Interviewer: The target is FlgD, a basal-body rod modification protein from Pseudomonadota: MTIATDPIQNWAAQAQAAAEAQAKKDQTLGIDSFLTLMTAQLRNQDPLKPLEGTEFISQLATFGTVTGVQDMGASLETLASSLRATQTLNGATMIGRDILASADSFDHTQGGSVTGQIDVPPGTTSLQLRITDSTGAVVREIQLETAEGAQNFTWDGLRNDGTQAESDTYDIEAVATVQGETGSLEVLMSGRVSSVSLDATGTNLSLNTATLGSISMADVRRVQ

The starting binder is a nanobody: QVQLVESGGGVVQPGRSLRLSCAASGFFIYNFDMGWYRQAPGKQRELVASITGRDGITYYADSVKGRFTISRDNSKNTMYLQMNSLKPEDTAVYYCAKFRNRGDDIEPSVWGQGTQVTVSS

Predicted complex (target, then binder):
Amino acid sequence: MTIATDPIQNWAAQAQAAAEAQAKKDQTLGIDSFLTLMTAQLRNQDPLKPLEGTEFISQLATFGTVTGVQDMGASLETLASSLRATQTLNGATMIGRDILASADSFDHTQGGSVTGQIDVPPGTTSLQLRITDSTGAVVREIQLETAEGAQNFTWDGLRNDGTQAESDTYDIEAVATVQGETGSLEVLMSGRVSSVSLDATGTNLSLNTATLGSISMADVRRVQ
Amino acid sequence: QVQLVESGGGVVQPGRSLRLSCAASGFFIYNFDMGWYRQAPGKQRELVASITGRDGITYYADSVKGRFTISRDNSKNTMYLQMNSLKPEDTAVYYCAKFRNRGDDIEPSVWGQGTQVTVSS
């Protein structure tokens, strides 16, 4: 096997290794220089000028403190990077799965279908799913059962007239009459996870879906 | 016709309390995320408190934490903001808002008209 890989990559790896070795050597030389200077000052010390040694010792102490803080910072960055990698791997198990999340709009691809769920409260006497296009025109109205609890729904992608709805962003609304009052209920839409993303802190996962866009992991109501 | 109507604002002295109401129509407030914003003169509108629809989990800005309490009464379709120990820096127009239910968009989809709160000695 050859190490005849890209010469630029080989040079960069060698340069990084050399830089790391030099930084370690410089830290060691600082301590050695301090000991050498102390020894020389004891041998040749002018009793009238002891302050020069004290000032140098203070500078070396400051240098050591700064170096230690820098080393801790590098270790924290490594740990943060490892944590991000671990969170990305944990999020990868969601890829290809369907999730349910609250949504009042979704992206539809012509020929496809969308599914979702509505939590129907007690006392519901009518429930209709209304889908409108980006111009505000009603595309489809679907009557749903009013039994209390989780009600599943499917939109087959057809308009009220039976023709295919175009690919577009659609609004969805569950209009209900609950104990005599008419208003909207929350709609949970299903979305297939295509990828995951971490935020800048590495602590929050976002699930990317074609139907719902980016959904925070905290906003997922169900994994299917 | 989703509408939000705020009420309960007024002029009060520092240390006193007010309770704001946000009456909602056109949607049922349970299961929707909602919040209170405020806008002081010359400042950007800021989130003061919010409540999640499903779990009722609340958030408060640091400047009001411990003094303000958000709540709701689903039977009256009304959200409240109880404001205790009012300070002059709480002077602002207070707005209720219904949040959008898609993606990571934190921008509200519906605003009320606002109610003025003035705290002055």
């Amino acid at each position: 096997m050859t190490i005849a890989t890209d010469p630029i990559q080989n040079w960069a790896a060698q340069a990084q290794a050399a830089a790391e070795a030099q930084a370690k050597k410089d830290q060691t030389l600082g301590i050695d220089s301090f000991l050498t200077l102390m020894t020389a000052q004891l041998r040749n010390q002018d009793p009238l000028k002891p302050l020069e040694g004290t000032e140098f010792i203070s500078q070396l102490a400051t240098f050591g403190t700064v170096t230690g803080v820098q080393d801790m910072g590098a270790s924290l960055e490594t740990l943060a990077s490892s944590l991000r990698a671990t969170q990305t791997l944990n999020g990868a198990t969601m890829i290809g799965r369907d999730i349910l999340a609250s949504a009042d709009s979704f992206d539809h691809t012509q020929g496809g279908s969308v599914t979702g769920q509505i939590d129907v409260p007690p006392g519901t006497t009518s429930l209709q799913l209304r889908i409108t296009d980006s111009t505000g025109a009603v595309v489809r109205e679907i009557q749903l059962e009013t039994a209390e609890g989780a009600q599943n729904f499917t939109w087959d992608g057809l308009r009220n007239d039976g023709t295919q709805a175009e690919s577009d962003t659609y609004d969805i609304e569950a209009v209900a009459t609950v104990q005599g009052e008419t208003g909207s209920l929350e709609v949970l839409m299903s979305g297939r996870v295509s990828s995951v993303s971490l935020d800048a802190t590495g602590t929050n996962l976002s699930l990317n879906t074609a139907t719902l866009g980016s959904i925070s992991m905290a906003d997922v109501r169900r994994v299917q | 016709q989703v509408q939000l109507v705020e009420s309960g604002g007024g002029v009060v002295q520092p240390g006193r309390s007010l309770r704001l109401s946000c009456a909602a129509s056109g949607f049922f407030i349970y299961n929707f995320d909602m919040g209170w914003y405020r806008q002081a003169p010359g400042k950007q509108r800021e989130l003061v408190a919010s409540i999640t629809g499903r779990d009722g989990i609340t958030y408060y800005a640091d400047s009001v934490k411990g003094r303000f309490t958000i709540s709701r009464d689903n039977s009256k379709n009304t959200m409240y903001l109880q404001m205790n120990s009012l300070k002059p820096e709480d002077t602002a127009v207070y707005y209720c808002a219904k949040f959008r239910n898609r993606g990571d968009d934190i921008e509200p989809s519906v605003w009320g008209q606002g109610t003025q709160v003035t705290v002055s000695s």

Where do they meet?

Designer: Mostly along target strands and adjoining loops rich in serines and acidic residues. The binder's CDR1 loop lies against the target around Val178 to Glu186, while CDR3 reaches target Ser102 to Asp107 and the strand around Ser214. Numbering is sequential along each chain, without an antibody scheme. All structures and outcomes here are computed predictions, not measurements.

Interviewer: Each trial is compared with the best design so far, the template. What happens with Y30I+R54L?

Designer: Predicted affinity falls, and the start remains the template. Binder Tyr30 in CDR1 rests against target Pro121, while binder Arg54 in CDR2 sits near another positive charge, target Arg221. Leucine would remove that possible repulsion, but the variant cannot be placed reliably, and neither mutation can be blamed alone.

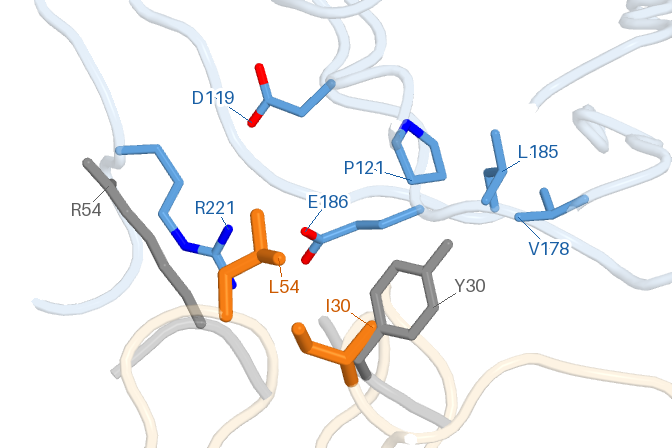
Y30I+R54L is shown with target Pro121, Glu186 and Arg221, with old side chains gray, new ones orange and target residues blue. Each close-up shows one of several predicted models, with close polar atoms joined by dashes; the text counts only contacts that most of the models share.

Interviewer: What about N101R, in CDR3?

Designer: The modelled interaction gets much stronger. The asparagine lies against target Ser102 and Asp104. Arginine keeps the Ser102 contact, hydrogen-bonds through its backbone to target Asp104, and forms a salt bridge with target Asp219. A long, positive side chain probably suits this position because it can reach that acid. Binder Tyr30 loses its contact with target Pro121, but N101R goes into the template.

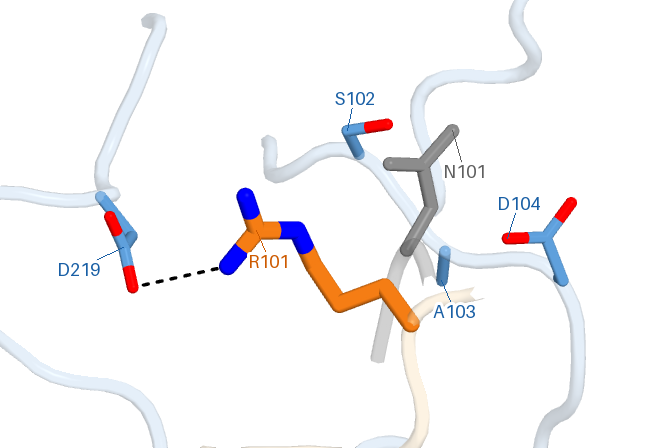
N101R is shown with target Ser102, Asp104 and Asp219.

Interviewer: How does S50A fare in CDR2?

Designer: The modelled interface deteriorates, so the binder keeps Ser50. The mutation removes a hydroxyl group, but neither serine nor alanine touches the target consistently. The contacts do not explain this result.

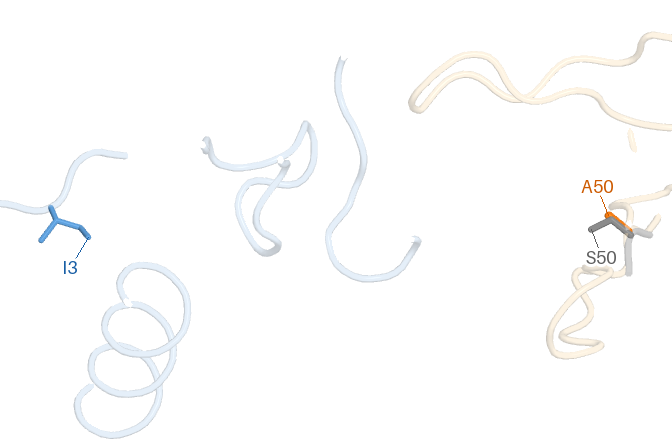
S50A is shown with target Ile3.

Interviewer: And F32W+R102P, spanning CDR1 and CDR3?

Designer: Predicted affinity falls sharply. In the template, binder Phe32 nestles against target Ser184, Leu185 and Glu186, while binder Arg102 only grazes target Ser105, Thr169 and Asp171. No dependable arrangement emerges for the variant. Tryptophan may be too bulky, or proline may distort CDR3 by restricting its backbone, but this trial cannot separate the two.

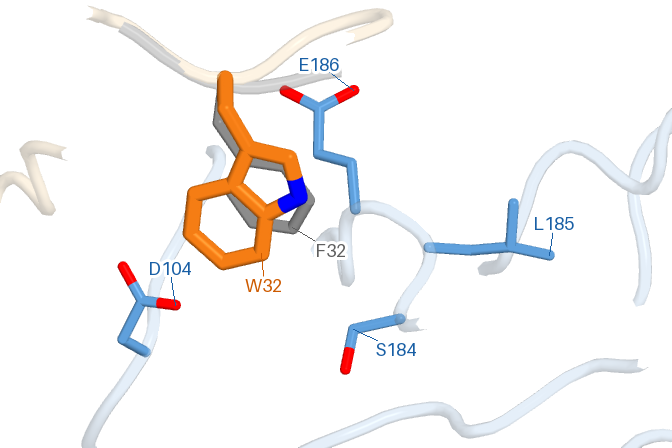
F32W, laid onto the earlier design's pose, is shown with target Ser184, Leu185 and Glu186.

Interviewer: What does F32Y+F99I do?

Designer: It weakens the modelled interaction. The binder shifts, and Tyr32 leaves the phenylalanine's patch to lie against target Asp104 and Asp171, hydrogen-bonding to the backbone of target Ile172. In CDR3, Phe99 has no lasting target contact, and its replacement merely brushes target Asp104. CDR1 gains contacts with target Glu173 but loses some with Ser184 and Val178. That looks like a poor exchange, whichever mutation drives it.

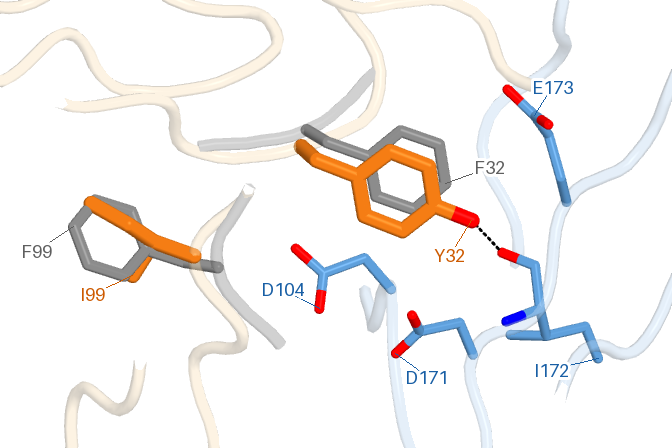
F32Y+F99I, with the old binder laid onto the new pose, is shown with target Asp104, Asp171 and Ile172.

Interviewer: What comes of G26V in CDR1?

Designer: The modelled interface deteriorates badly. Binder Gly26 makes a backbone hydrogen bond with target Ser184, whereas valine only skims that area. Binder Phe28 also loses its backbone bond to Ser184, and binder Phe32 comes off target Leu185. Glycine's small size and flexibility probably let the loop lie close along the target strand.

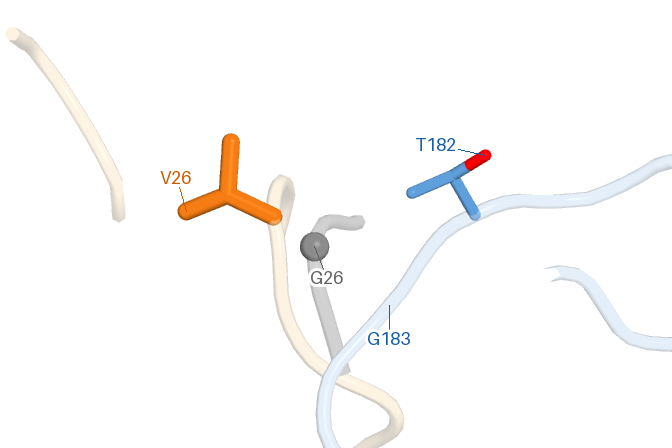
G26V is shown with target Thr182 and Gly183.

Interviewer: And F28L, in the same loop?

Designer: There is a large fall in predicted affinity. Binder Phe28 spreads across target Val178, Glu181, Gly183 and Leu185 while its backbone pairs with Ser184. With leucine, the binder has no trustworthy placement. Leucine is hydrophobic too, so the patch seems to need the breadth and flatness of the ring.

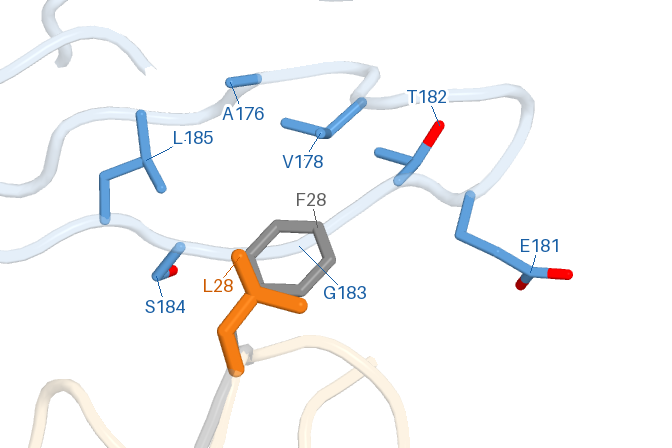
F28L, laid onto the earlier design's pose, is shown with target Val178, Glu181 and Leu185.

Interviewer: What about the combination F28L+R101K?

Designer: The modelled interaction is far weaker than the template's. It is again unclear where the binder sits, so I cannot say whether lysine keeps arginine's salt bridge to target Asp219. Losing the binder's Phe28 ring is very costly by itself, so this trial says little about lysine.

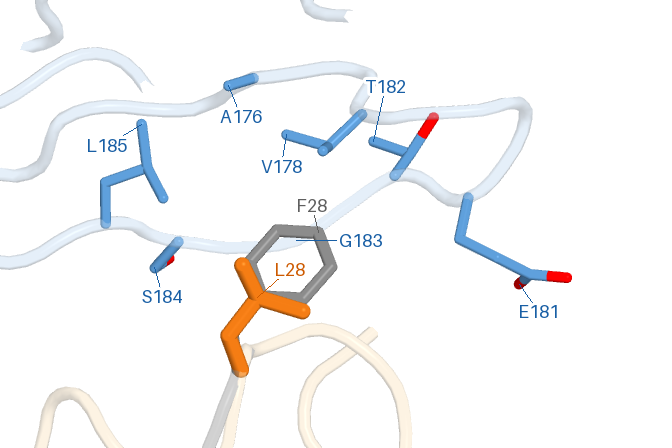
F28L from this pair, laid onto the earlier design's pose, is shown with target Val178, Gly183 and Ser184.

Interviewer: How does Y30A+R101K compare?

Designer: Predicted affinity is essentially unchanged, and the template stays. Binder position 30 makes no persistent contact as either tyrosine or alanine. Binder Lys101 gives up the packing against target Ser102 but keeps the backbone bonding to target Asp104 and the salt bridge to Asp219. This suggests that reach and positive charge matter more than arginine's particular shape.

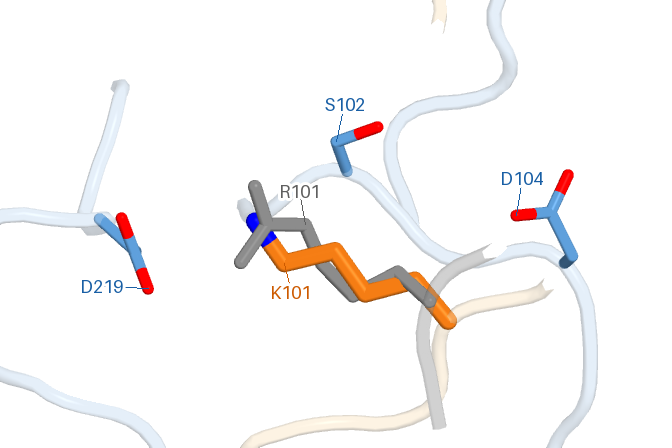
R101K is shown with target Ser102, Asp104 and Asp219.

Interviewer: What happens with G103I in CDR3?

Designer: The modelled interface deteriorates. Binder Gly103 makes only light contact with target Leu212, Ser214 and Ile215. Isoleucine presses against target Phe106, Asp107 and Leu212, and its backbone bonds to target Ser105. However, the binder shifts, and its neighbouring Asp104 loses backbone pairing, side-chain bonding and packing with target Ser214, gaining a different bond to that backbone. The new contacts apparently fail to compensate.

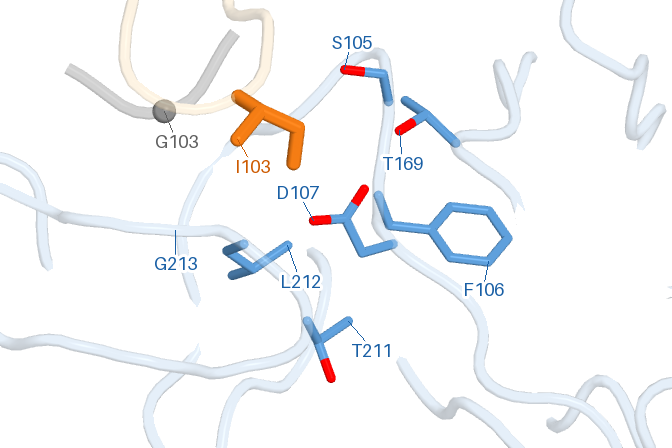
G103I is shown with target Ser105, Phe106, Asp107 and Leu212.

Interviewer: And G103V?

Designer: Predicted affinity falls steeply. Valine also reaches target Ser105, Phe106 and Asp107, and binder Asp104 undergoes the same exchange at target Ser214. Both branched side chains disturb their neighbour, which suggests that glycine allows the backbone shape needed to follow this strand. Gly103 stays.

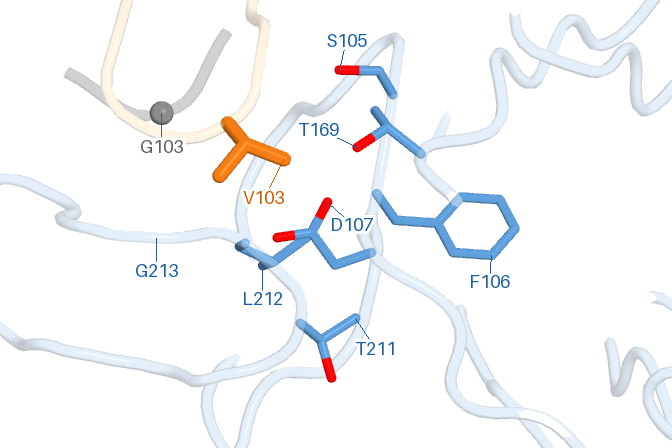
G103V is shown with target Ser105, Phe106 and Asp107.

Interviewer: Back in CDR1, what does N31Y do?

Designer: The modelled interface improves greatly. Asparagine touches only target Glu186, while tyrosine covers Leu185 as well, plausibly because its ring can bury more nonpolar surface. Elsewhere, binder Arg54 settles against Glu186, and binder Arg101 gains a backbone bond with target Ser105. The template now carries N31Y+N101R.

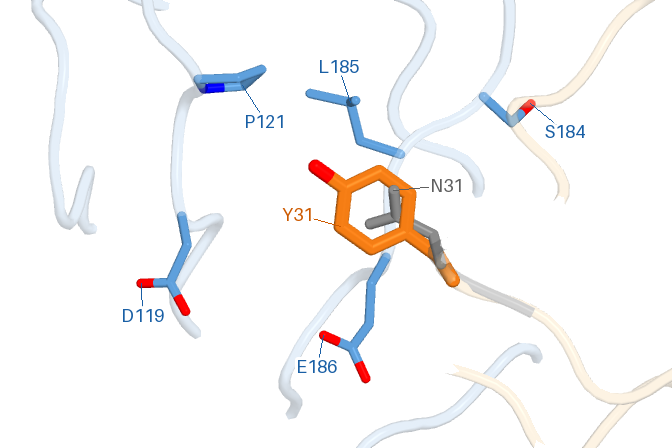
N31Y is shown with target Pro121, Leu185 and Glu186.

Interviewer: What is the effect of R100A in CDR3?

Designer: The modelled interaction holds about steady, and the mutation is not kept. Binder Arg100 lies against target Asp104, hydrogen-bonds to Ser105 and forms a salt bridge with Asp171. Alanine retains only the packing. Those polar contacts seem to bring little net benefit, perhaps because water serves the same groups about as well. The contacts just gained by binder Arg54 and Arg101 also disappear, hinting that N31Y helps mainly through its own ring.

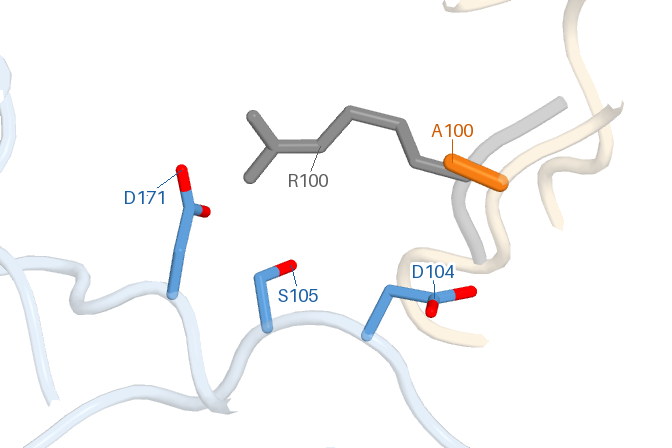
R100A is shown with target Asp104, Ser105 and Asp171.

Interviewer: And R100K+R102H?

Designer: Predicted affinity rises, and both mutations join the template. Binder Lys100 keeps only the salt bridge to target Asp171. At binder position 102, arginine rests on target Ser105 and pairs with the charge of Asp107. Histidine instead hydrogen-bonds to both, including the Ser105 backbone, and fits against target Ser105 and Phe106. A compact polar ring may suit this strand better, though neither mutation is tried alone.

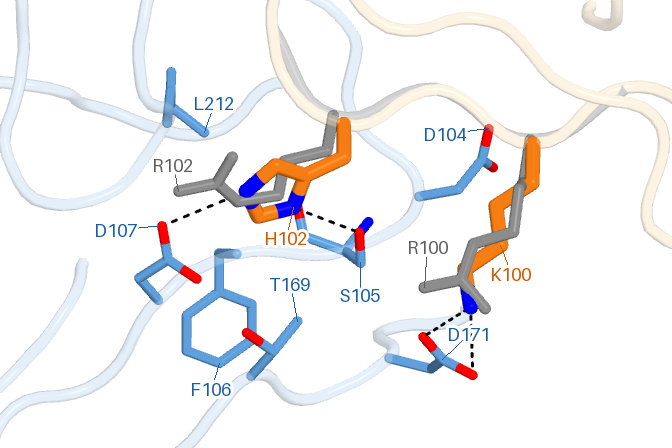
R100K+R102H is shown with target Ser105, Phe106, Asp107 and Asp171.

Interviewer: How about R54Y+D104P, in CDR2 and CDR3?

Designer: The modelled interaction gets much weaker, with no convincing placement of the binder. In the template, binder Arg54 forms a salt bridge with target Glu186, and binder Asp104 runs along target Ser214 to Ser216, hydrogen-bonding to both serines. Each sits near a like charge, target Arg221 and Asp219 respectively, but any relief appears outweighed. Proline lacks both a backbone amide hydrogen and a polar side chain, making it a plausible culprit, although losing Arg54 may contribute.

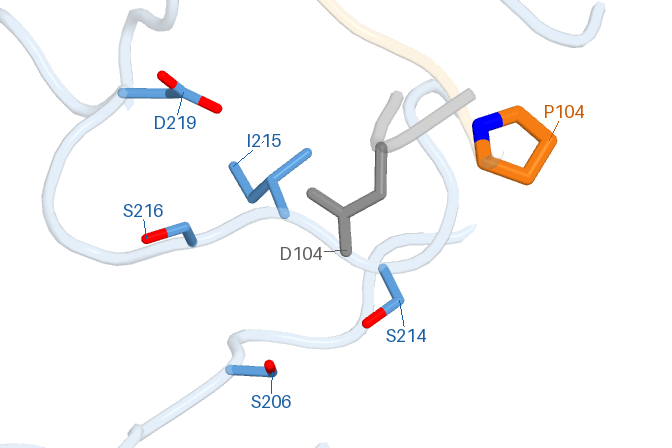
D104P is shown with target Ser214, Ile215, Ser216 and Asp219.

Interviewer: What does F28L+F32Y give?

Designer: A severe deterioration of the modelled interface. In the template, binder Phe28 covers the target patch from Val178 to Leu185, and binder Phe32 adjoins it on Ser184 and Leu185. The variant's position is too uncertain to read contacts from. The result agrees with F28L alone, leaving the tyrosine's share unknown.

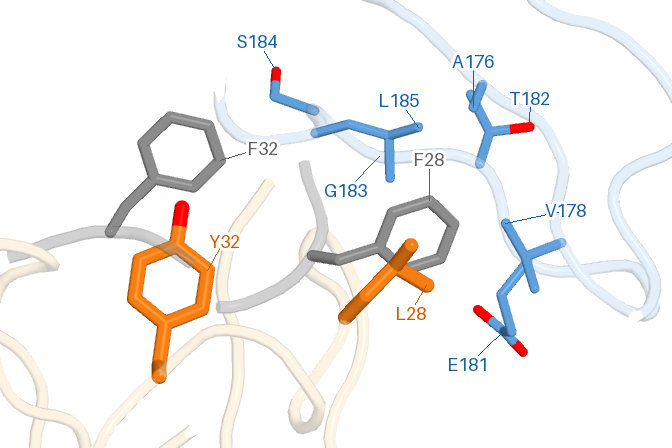
F28L+F32Y is shown with target Val178, Ser184 and Leu185.

Interviewer: Which design ranks highest overall?

Designer: The one carrying N31Y+R100K+N101R+R102H, with a confidently modelled interface and predicted affinity far above the start's. Its sequence is: QVQLVESGGGVVQPGRSLRLSCAASGFFIYYFDMGWYRQAPGKQRELVASITGRDGITYYADSVKGRFTISRDNSKNTMYLQMNSLKPEDTAVYYCAKFKRHGDDIEPSVWGQGTQVTVSS

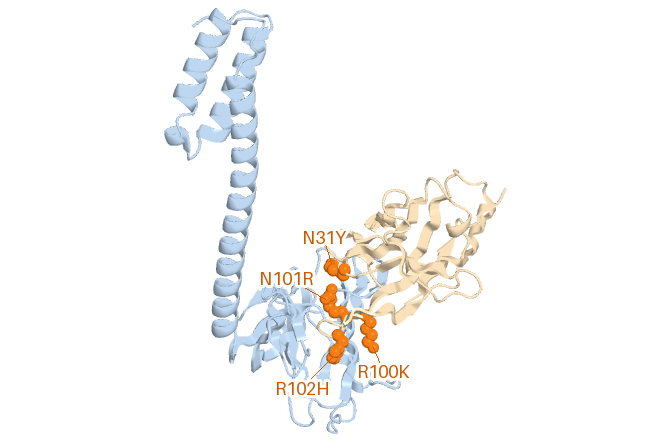
The whole final complex is shown with the target pale blue, the binder pale orange and side chains that differ from the start as orange spheres.

Interviewer: So what does this target want from a binder?

Designer: The predictions favor loops that pair their backbones with the target's strands. In CDR1, that means glycine at 26 beside target Ser184, phenylalanine at 28 across the Val178 patch, and tyrosine at 31 over target Leu185 and Glu186. Binder Phe32 completes that surface, though it is only changed alongside other positions.

In CDR3, they favor a long positive side chain at 101 reaching target Asp219, glycine at 103, and aspartate at 104 along target Ser214 to Ser216, though that aspartate is never changed alone. Histidine at 102 does well together with lysine at 100. Binder positions 30 and 100 appear more tolerant.

They argue against replacing either glycine with a branched side chain, Phe28 with leucine or Ser50 with alanine, and, less certainly, against prolines in CDR3. Extra packing is unlikely to raise predicted affinity if it costs the backbone pairing with target Ser184 or Ser214.